What a minibinder needs against a DUF2577 domain-containing protein

The target is a DUF2577 domain-containing protein from Eubacteriales, and the binder is a minibinder of 83 residues. Nothing here was measured: the structures and the changes in binding are all computed predictions.

Target sequence: MFLPEIQLSIKNYLETIKLTDYVYGEITSLSPLRIKIDQKLELPDSVIILTSNVIEKKIIVGVEEITINEGLQINDKVILLRVEKGQKFIVLSKVV
Starting design: SLLALFVRILQYKGDDPEEAKEDAEIVIEGLEDIIEALEDIIEDKDSPRDRRLLEVFELMLKEAEVNLEIIEEDIEAEEAANN

Predicted starting complex, target first:
Amino acid sequence: MFLPEIQLSIKNYLETIKLTDYVYGEITSLSPLRIKIDQKLELPDSVIILTSNVIEKKIIVGVEEITINEGLQINDKVILLRVEKGQKFIVLSKVV
Amino acid sequence: SLLALFVRILQYKGDDPEEAKEDAEIVIEGLEDIIEALEDIIEDKDSPRDRRLLEVFELMLKEAEVNLEIIEEDIEAEEAANN
């Protein structure tokens, strides 16, 4: 039998798993950023948090610039994490 | 909560990098533990929802690790500037 501290940690992890709420969306605008998550709901830029996984990134190798992440484009499909009781959305990744 | 700390490290702007590092380390450790627990749950009784959540937590872990690298670079830059 494990100590009570271990049992509490497992309970917290199971609650986090149960409470995690994700949704899918589609990029409808880039300037300003707009993401449609429902036929009637389009998220404004003010509630969207981007991650490094969806932001454009370029590196320089010698004299050549290489794009290693193209960022978000119109019509891209994304998975979002709904946080702060639905008041903020984190864009985790593009999806197919 | 772990999700609240995750949101906080995503909003790191270069202020107080030592505090941000502590937050990121807590988030990473917690995400690693959650992923392991979820892998055990899936092994016992597989479900499409749990597999999707595993992908979500793995994406969060990757992002938290990127943020920790940025924070550690800021700490190293401050130490170099002070020496």

How does the starting design sit? Three helices meet the target. Helix 1 lays Phe6, Val7 and Leu10 on the target's Ile90, Val83 and Ile49. Helix 2 sets Ile34 and Leu38 against the target's Tyr13, Thr16 and Ile17, while Asp33 hydrogen-bonds to Tyr13. Helix 3 covers the most ground: Arg52, Leu53, Val56 and Phe57 lie around the target's Thr20 and Tyr22, Leu59 and Met60 meet Leu92 and Leu81, and Glu63 hydrogen-bonds to Ser52. Each trial mutates the incumbent, meaning the best design so far, and a trial that ranks better replaces it.

Trial 1. Is the Asp33 to Ile, Leu59 to Ser variant going to bind the target worse?
Result: Yes, much worse, by prediction; the incumbent stays. Asp33, on helix 2, had a hydrogen bond to the target's Tyr13, and Leu59, on helix 3, covered the target's Leu92 and Ser93. With both mutations the model finds no trustworthy placement, so the new contacts cannot be read. One likely reason is that Ser is too small and polar to cover Leu92, but the trial does not separate the two.

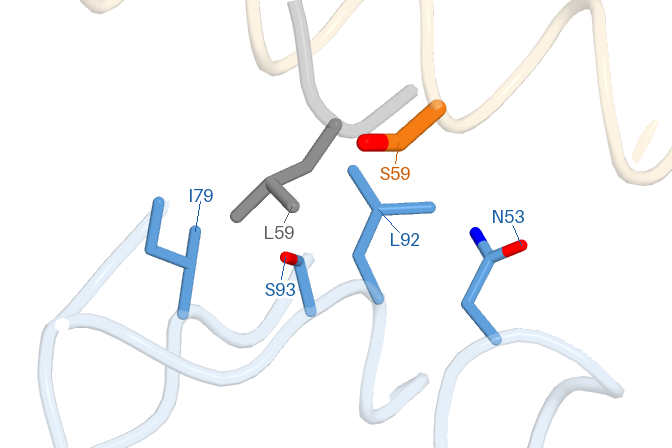
Leu59 to Ser near the target's Asn53, Ile79, Leu92 and Ser93, with the old side chain gray, the new one orange and the target's residues blue. Throughout, dashed lines are the polar contacts of just the one model drawn; the discussion ignores those that don't recur across predictions.

Trial 2. Following Asp15 to Glu and Arg52 to Met, how does the binder compare with the incumbent in its binding to the target?
Result: It is predicted to bind better, and becomes the incumbent. Residue 15 is in a loop away from the target. On helix 3, Arg52 lay on the target's Tyr22 and Tyr24, with a hydrogen bond to Tyr24; Met52 gives that up and rests on Tyr22 and Ile79. Plausibly, an uncharged, nonpolar chain suits Ile79 better than Arg does.

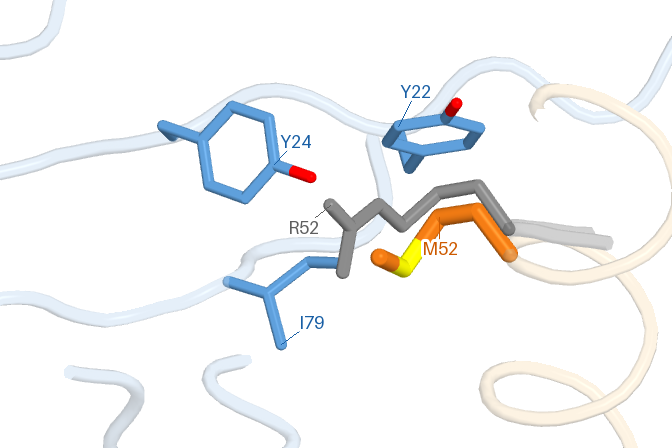
Arg52 to Met near the target's Tyr22, Tyr24 and Ile79.

Trial 3. Suppose Ile28 to Val and Asn67 to Val were present. Would this binder become a poorer binder of the target?
Result: Yes, a much poorer one, the model expects; the incumbent stays. Neither residue, one on helix 2 and one on helix 3, touches the target before or after. Yet the binder shifts: Asp33 leaves the target's Tyr13 and Ile34 leaves Thr16 and Ile17, while Leu3 gains Val83, Ala37 gains Ile10 and Phe57 gains Leu14. The effect is presumably indirect, and the contacts do not say how it arises.

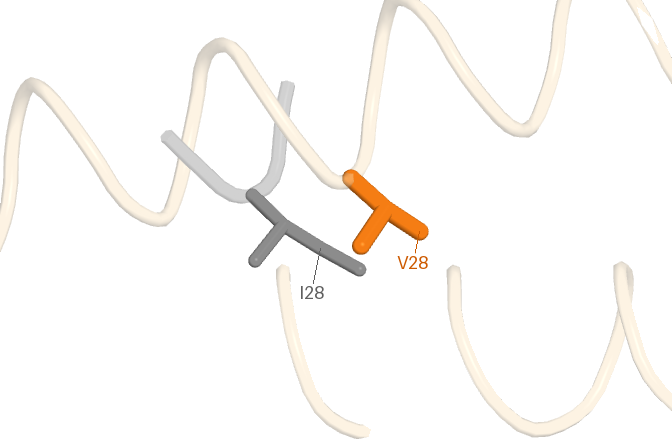
Ile28 to Val, with no target residue close enough to be drawn.

Trial 4. Rate Leu53 to Asp with Val56 to Ile as a change to the binder's binding.
Result: Harmful, most likely, on the predictions; the incumbent stays. Both sit on helix 3. Leu53 lay on the target's Thr20 and Tyr22; Asp53 hydrogen-bonds to Thr20 but loses Tyr22. Ile56 keeps Tyr22 and gains Thr20, yet gives up Leu92. On helix 2, Asp33 and Ile34 lose their packing on Tyr13. A charged Asp may be a poor stand-in for Leu beside Tyr22, though the mutations were made together.

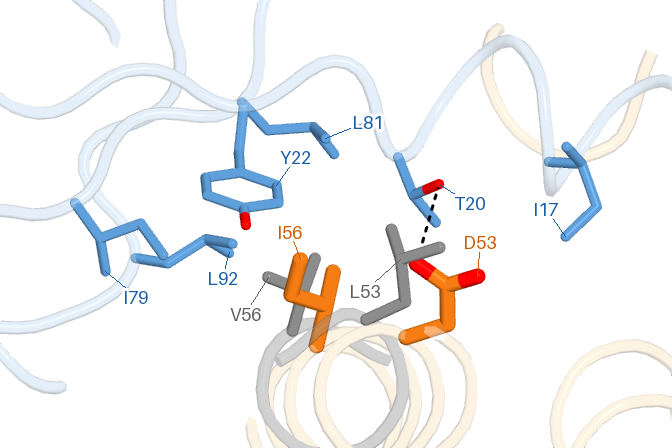
Leu53 to Asp and Val56 to Ile near the target's Thr20, Tyr22, Ile79 and Leu92.

Trial 5. Is the Arg49 to Phe, Val56 to Leu variant going to bind the target worse?
Result: Yes, much worse, as modelled; the incumbent stays. On helix 3, Arg49 only brushed the target around Ile17 to Tyr22, while Val56 lay firmly on Tyr22 and Leu92. The changed binder has no dependable predicted position on the target, so the contacts cannot explain the loss or assign it to either mutation.

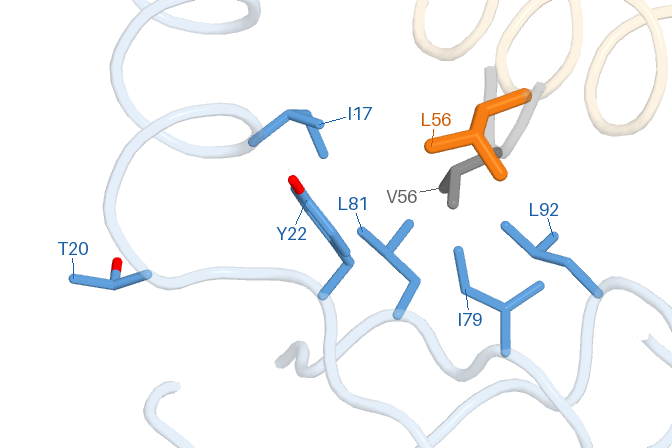
Val56 to Leu near the target's Tyr22, Ile79, Leu81 and Leu92.

Trial 6. Following Gln11 to Phe and Val66 to Ile, how does the binder compare with the incumbent in its binding to the target?
Result: It is predicted to bind much worse; the incumbent stays. Both residues were at the fringe: Gln11, on helix 1, grazed the target's Ile49, and Val66, on helix 3, grazed Ser52. Again the model cannot settle where the binder sits. Perhaps the larger Phe does not fit at this edge, but nothing here isolates it.

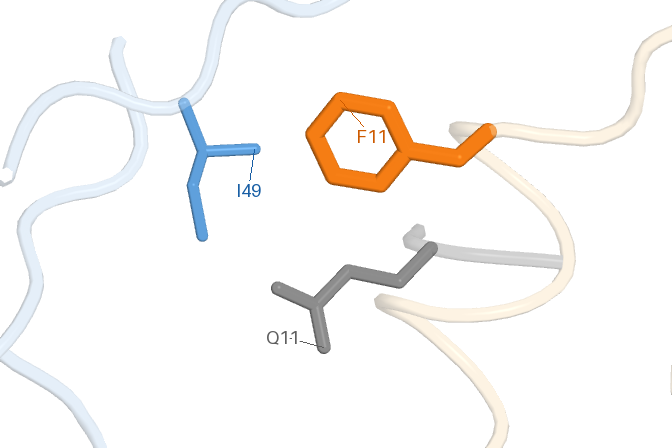
Gln11 to Phe near the target's Ile49.

Trial 7. Suppose Asp40 to Asn and Glu55 to Tyr were present. Would this binder become a poorer binder of the target?
Result: No, a better one, by prediction, and it becomes the incumbent. Residue 40, on helix 2, does not meet the target in either form. Glu55, on helix 3, made no lasting contact, whereas Tyr55 lightly touches the target's Ser93 and Lys94. A larger aromatic side chain may use an edge that Glu left idle, though Asn40 could also contribute.

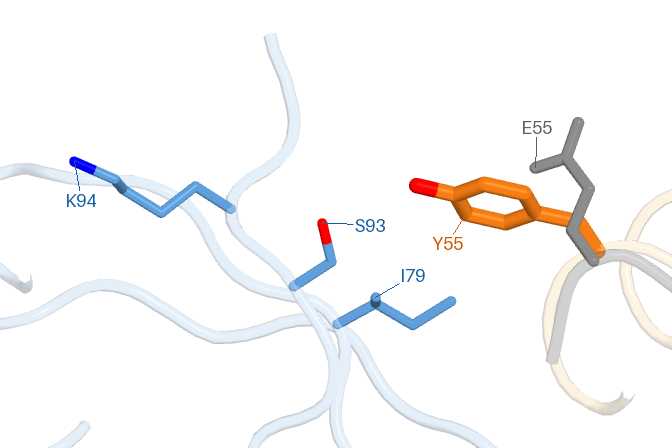
Glu55 to Tyr near the target's Ile79, Ser93 and Lys94.

Trial 8. Rate Ala37 to Gly with Phe57 to Tyr as a change to the binder's binding.
Result: Harmful, most likely, in the model's view; the incumbent stays. On helix 3, Phe57 lay on the target's Thr16, Ile17 and Thr20; Tyr57 keeps Thr20, gains Leu19 and loses the other two. Gly37, on helix 2, makes only a faint touch on Ile10. Asp33 loses its hydrogen bond to Tyr13, and Val56 loses Leu92. The contacts do not show which mutation is responsible.

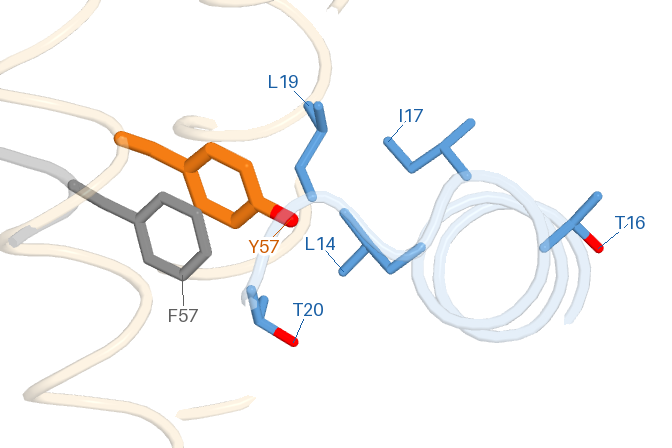
Phe57 to Tyr near the target's Thr16, Ile17, Leu19 and Thr20.

Trial 9. Is the Val56 to Ile, Phe57 to Tyr, Glu76 to Ala variant going to bind the target worse?
Result: No, better, the predictions say, and it becomes the incumbent. All three are on helix 3. Ile56 keeps the target's Tyr22 and Leu92 and adds Ile79. Tyr57 gives up Thr16 and Ile17 but gains a hydrogen bond to Thr20. Residue 76 is clear of the target. The larger Ile probably covers more nonpolar surface than Val, but the three arrive together.

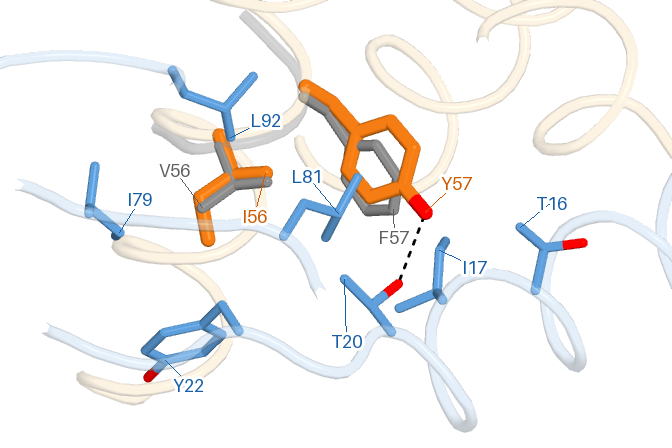
Val56 to Ile and Phe57 to Tyr near the target's Thr20, Tyr22, Ile79 and Leu92.

Trial 10. Following Met52 to Asp, Leu53 to Glu and Met60 to Val, how does the binder compare with the incumbent in its binding to the target?
Result: It is predicted to bind much worse; the incumbent stays. On helix 3, Asp52 loses the target's Ile79 and only skims Tyr22, Glu53 keeps Thr20 but loses Tyr22, and Val60 trades Leu81 for Leu92. The binder shifts, and Asp33 and Ile34 part from Tyr13. Two new negative charges in a largely nonpolar patch are a likely cause.

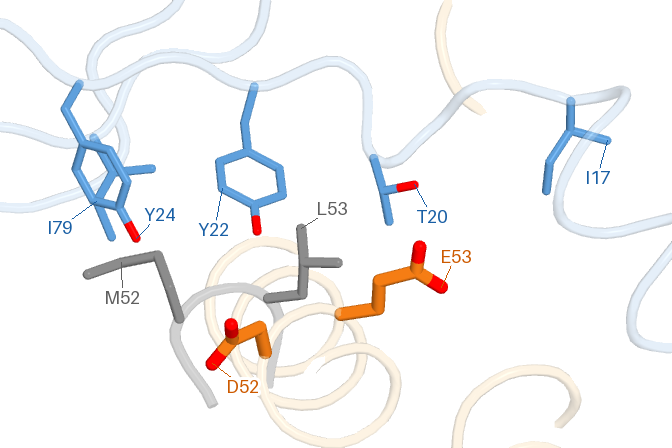
Met52 to Asp and Leu53 to Glu near the target's Thr20, Tyr22, Tyr24 and Ile79.

Trial 11. Suppose Phe6 to Ile and Met52 to Trp were present. Would this binder become a poorer binder of the target?
Result: Yes, a much poorer one, as computed; the incumbent stays. Phe6, on helix 1, lay on the target's Ile90, and Met52, on helix 3, on Tyr22 and Ile79. No reliable arrangement emerges with the mutations, so what replaces those contacts is unknown. Ile is smaller than Phe and may cover Ile90 less well, but Trp52 is an equally open suspect.

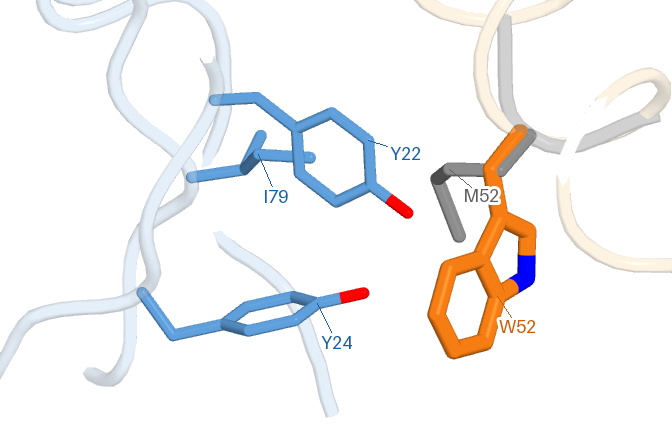
Met52 to Trp, with the variant laid onto the earlier design's pose, near the target's Tyr22, Tyr24 and Ile79.

Trial 12. Rate Met52 to Trp with Leu53 to Tyr as a change to the binder's binding.
Result: Strongly harmful, most likely, by prediction; the incumbent stays. Trp52 looks good locally: it keeps the target's Tyr22 and Ile79, adds Tyr24 and hydrogen-bonds to Tyr22. Tyr53, however, leaves Thr20 and Tyr22 for Lys18 and Leu19. The binder shifts, and Asp33 loses Tyr13 altogether. Two bulky aromatics side by side may be too large for this site.

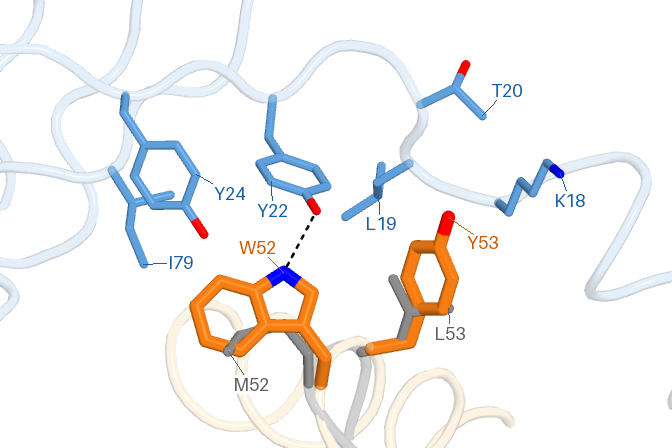
Met52 to Trp and Leu53 to Tyr, with the old binder laid onto the new pose, near the target's Lys18, Leu19, Thr20, Tyr22 and Ile79.

Trial 13. Is the Asp16 to Gly, Leu53 to Gln, Tyr57 to Phe variant going to bind the target worse?
Result: Yes, much worse, the model predicts; the incumbent stays. Loop residue 16 never meets the target. Gln53 keeps the target's Thr20 but loses Tyr22. Phe57 loses the hydrogen bond to Thr20, though it gains Leu14 and Leu19. As the binder moves, Asp33 and Ile34 lose Tyr13, and a new salt bridge from Asp50 to the target's Lys11 does not make up for it. Polar Gln is probably a weaker partner than Leu for Tyr22.

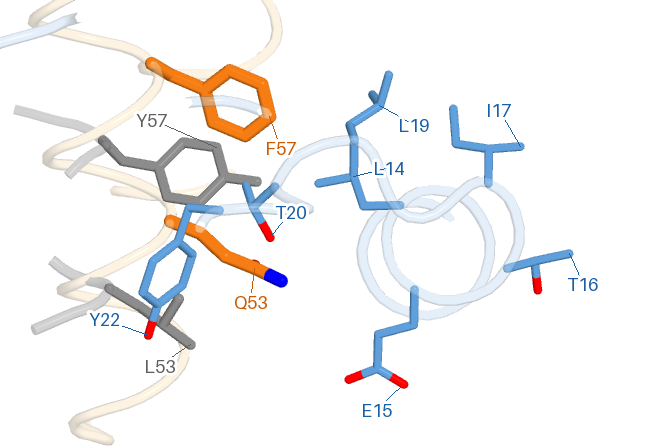
Leu53 to Gln and Tyr57 to Phe near the target's Leu14, Leu19, Thr20 and Tyr22.

Trial 14. Following Ile34 to Val, Leu53 to Ile and Leu59 to Ala, how does the binder compare with the incumbent in its binding to the target?
Result: It is predicted to bind much worse; the incumbent stays. Val34 holds the target's Ile17 but loses Tyr13 and Thr16. Ile53 has no lasting contact. Ala59 keeps Leu92, loses Ser93 and makes a hydrogen bond from its backbone to Asn53. Elsewhere, the hydrogen bonds from Asp33 to Tyr13 and from Tyr57 to Thr20 disappear. Val and Ala are smaller than what they replace, which probably leaves surface uncovered.

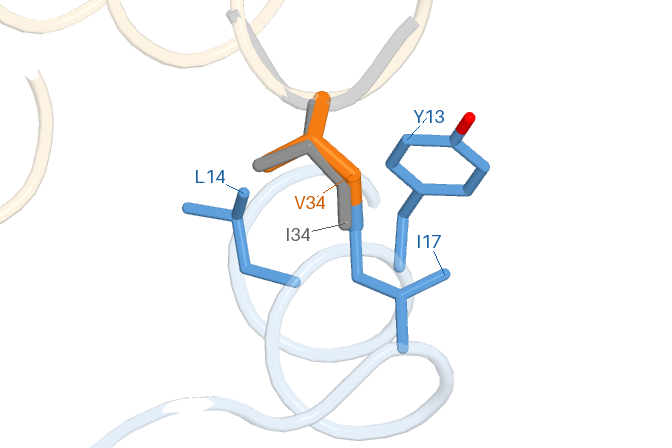
Ile34 to Val, with the old binder laid onto the new pose, near the target's Tyr13, Leu14 and Ile17.

Trial 15. Suppose Leu38 to Glu and Met60 to Leu were present. Would this binder become a poorer binder of the target?
Result: Yes, a much poorer one, by prediction; the incumbent stays. On helix 2, Leu38 lay on the target's Ile17, and Glu38 touches nothing steadily. On helix 3, Leu60 keeps Met60's contact with Leu81. Leu53 also loses Tyr22, and Asp33 and Tyr57 lose their hydrogen bonds. A charged side chain beside Ile17 is the likelier culprit, though not a proven one.

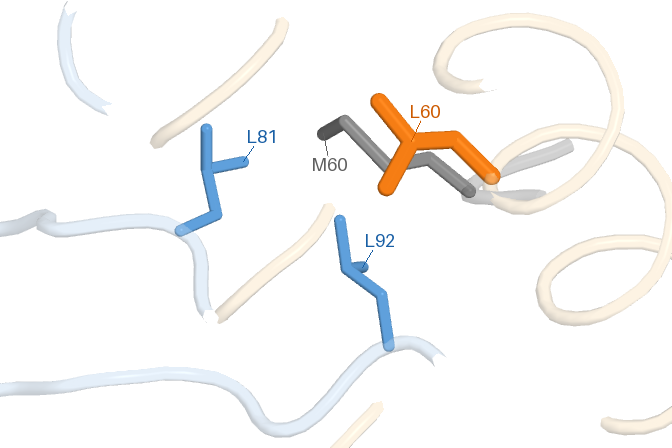
Met60 to Leu near the target's Leu81 and Leu92.

Trial 16. Rate Leu53 to Ser with Val66 to Ile as a change to the binder's binding.
Result: Strongly harmful, most likely, as modelled; the incumbent stays. Ser53 drops the target's Thr20 and Tyr22 and merely skims Leu19. Ile66 settles more firmly on Ser52 than Val66 did. On helix 2, Asp33 loses Tyr13, and Ile34 swaps Thr16 for Leu14. Ser is probably too small and polar to do Leu53's work.

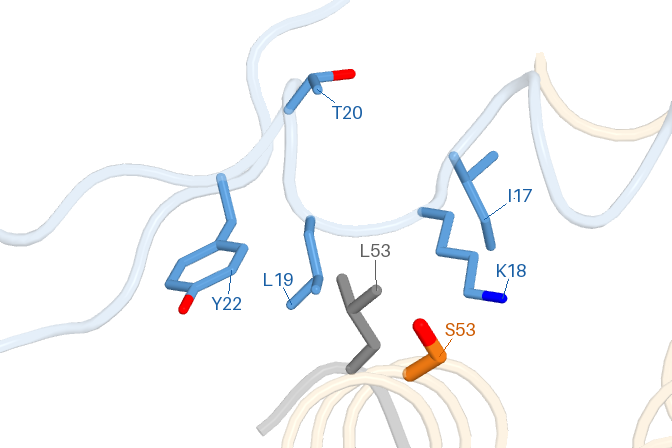
Leu53 to Ser near the target's Lys18, Leu19, Thr20 and Tyr22.

Trial 17. Is the Phe6 to Leu, Ile34 to Leu, Leu38 to Val variant going to bind the target worse?
Result: Yes, much worse, on the predictions; the incumbent stays. Leu6 only grazes the target's Ile90. Leu34 leaves Tyr13, Thr16 and Ile17 for Leu14, and Val38 exchanges Ile17 for a faint touch on Leu14. Asp33 loses Tyr13 as well. All three replacements are nonpolar, so size and shape presumably matter here, not just greasiness.

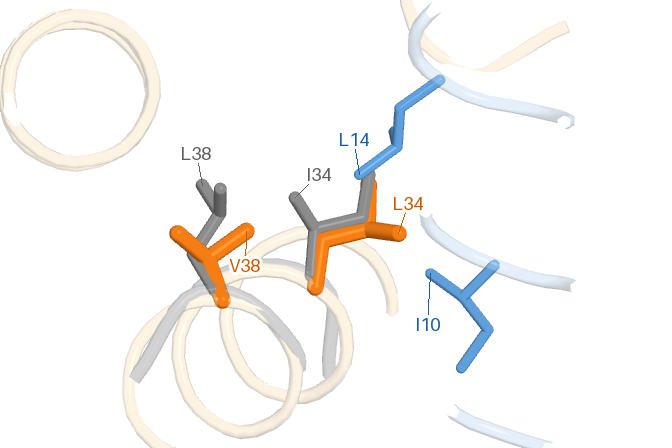
Ile34 to Leu and Leu38 to Val, with the old binder laid onto the new pose, near the target's Ile10 and Leu14.

Trial 18. Following Asp44 to Glu and Ile56 to Ala, how does the binder compare with the incumbent in its binding to the target?
Result: It is predicted to bind much worse; the incumbent stays. Residue 44, on helix 2, is away from the target in both forms. Ile56 lay on the target's Tyr22, Ile79 and Leu92; Ala56 has only a slight touch on Leu92. Val7 also loses Val83. Small Ala probably leaves a gap in the middle of helix 3's contact surface.

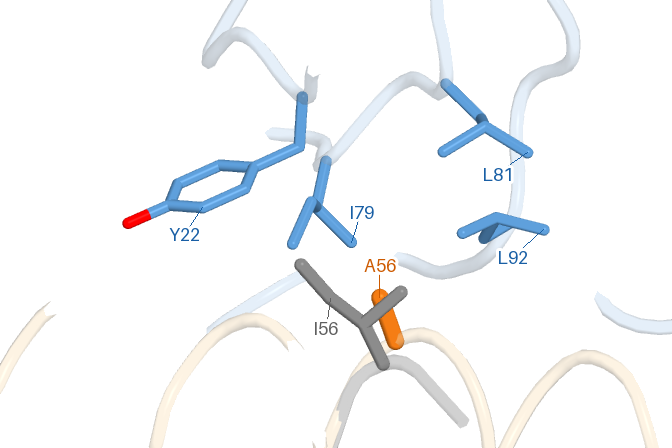
Ile56 to Ala near the target's Tyr22, Ile79, Leu81 and Leu92.

Trial 19. Suppose Leu53 to Arg and Glu63 to Arg were present. Would this binder become a poorer binder of the target?
Result: Yes, a much poorer one, the model expects; the incumbent stays. Arg53 forms a salt bridge with the target's Glu15 but loses Thr20 and Tyr22. Arg63 gives up Glu63's hydrogen bonds to Ser52 for others to Ser93 and the backbone of Leu92. The binder shifts, and Asp33 loses Tyr13. The new polar contacts apparently do not repay what is lost.

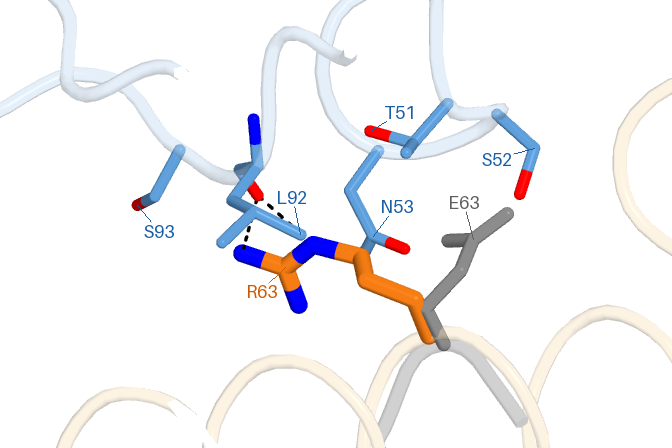
Glu63 to Arg near the target's Thr51, Ser52, Asn53, Leu92 and Ser93.

The overall best is the design from trial 9. It carries Asp15 to Glu, Asp40 to Asn, Arg52 to Met, Glu55 to Tyr, Val56 to Ile, Phe57 to Tyr and Glu76 to Ala, and is predicted to bind much better than the starting design.

Final design: SLLALFVRILQYKGEDPEEAKEDAEIVIEGLEDIIEALENIIEDKDSPRDRMLLYIYELMLKEAEVNLEIIEEDIAAEEAANN

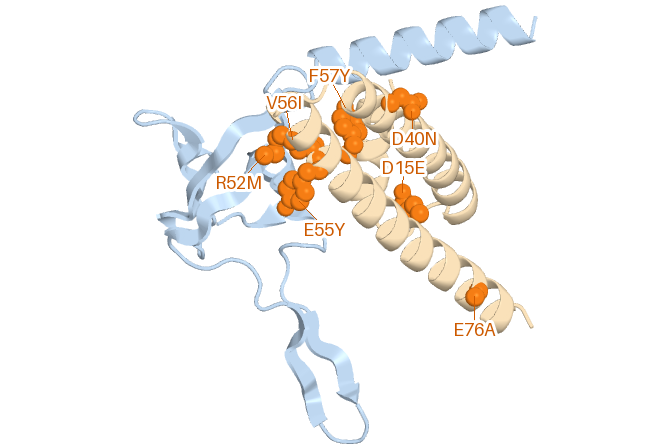
The whole final complex, with the target pale blue, the binder pale orange and the side chains that differ from the start shown as orange spheres.

What does this target want from a binder? The predictions favor a nonpolar core on helix 3. Leu53, against the target's Thr20 and Tyr22, looks least replaceable: acidic, basic, polar, aromatic and even Ile substitutes all appear in losing trials, though always beside other mutations. At 52, Met is favored over the original Arg, while Asp and Trp both appear in losing variants. At 56, Ile reaches Tyr22, Ile79 and Leu92; it won in one combination and lost beside Asp53, and Leu and Ala fared badly in theirs. Leu59 should stay large and nonpolar over Leu92. Met60 meets Leu81, but its replacements were never tested alone.

On helices 1 and 2, the predictions favor keeping Phe6 on Ile90, and Ile34 and Leu38 on the target's helix around Ile17; close nonpolar relatives lost there too, again in company. Asp33's hydrogen bond to Tyr13 is worth protecting, since it vanishes in many losing variants. Glu63 suits Ser52, and Tyr55 is a promising addition near Ser93. Position 57 is unsettled: Tyr gains a hydrogen bond to Thr20, but has both won and lost.

What is best avoided? Charge in the nonpolar patch, small side chains where Leu or Ile now provides cover, and extra aromatic bulk at 52 and 53. Be wary, too, of mutations far from the target: a pair that never touched it still came with a shifted binder and a much worse prediction.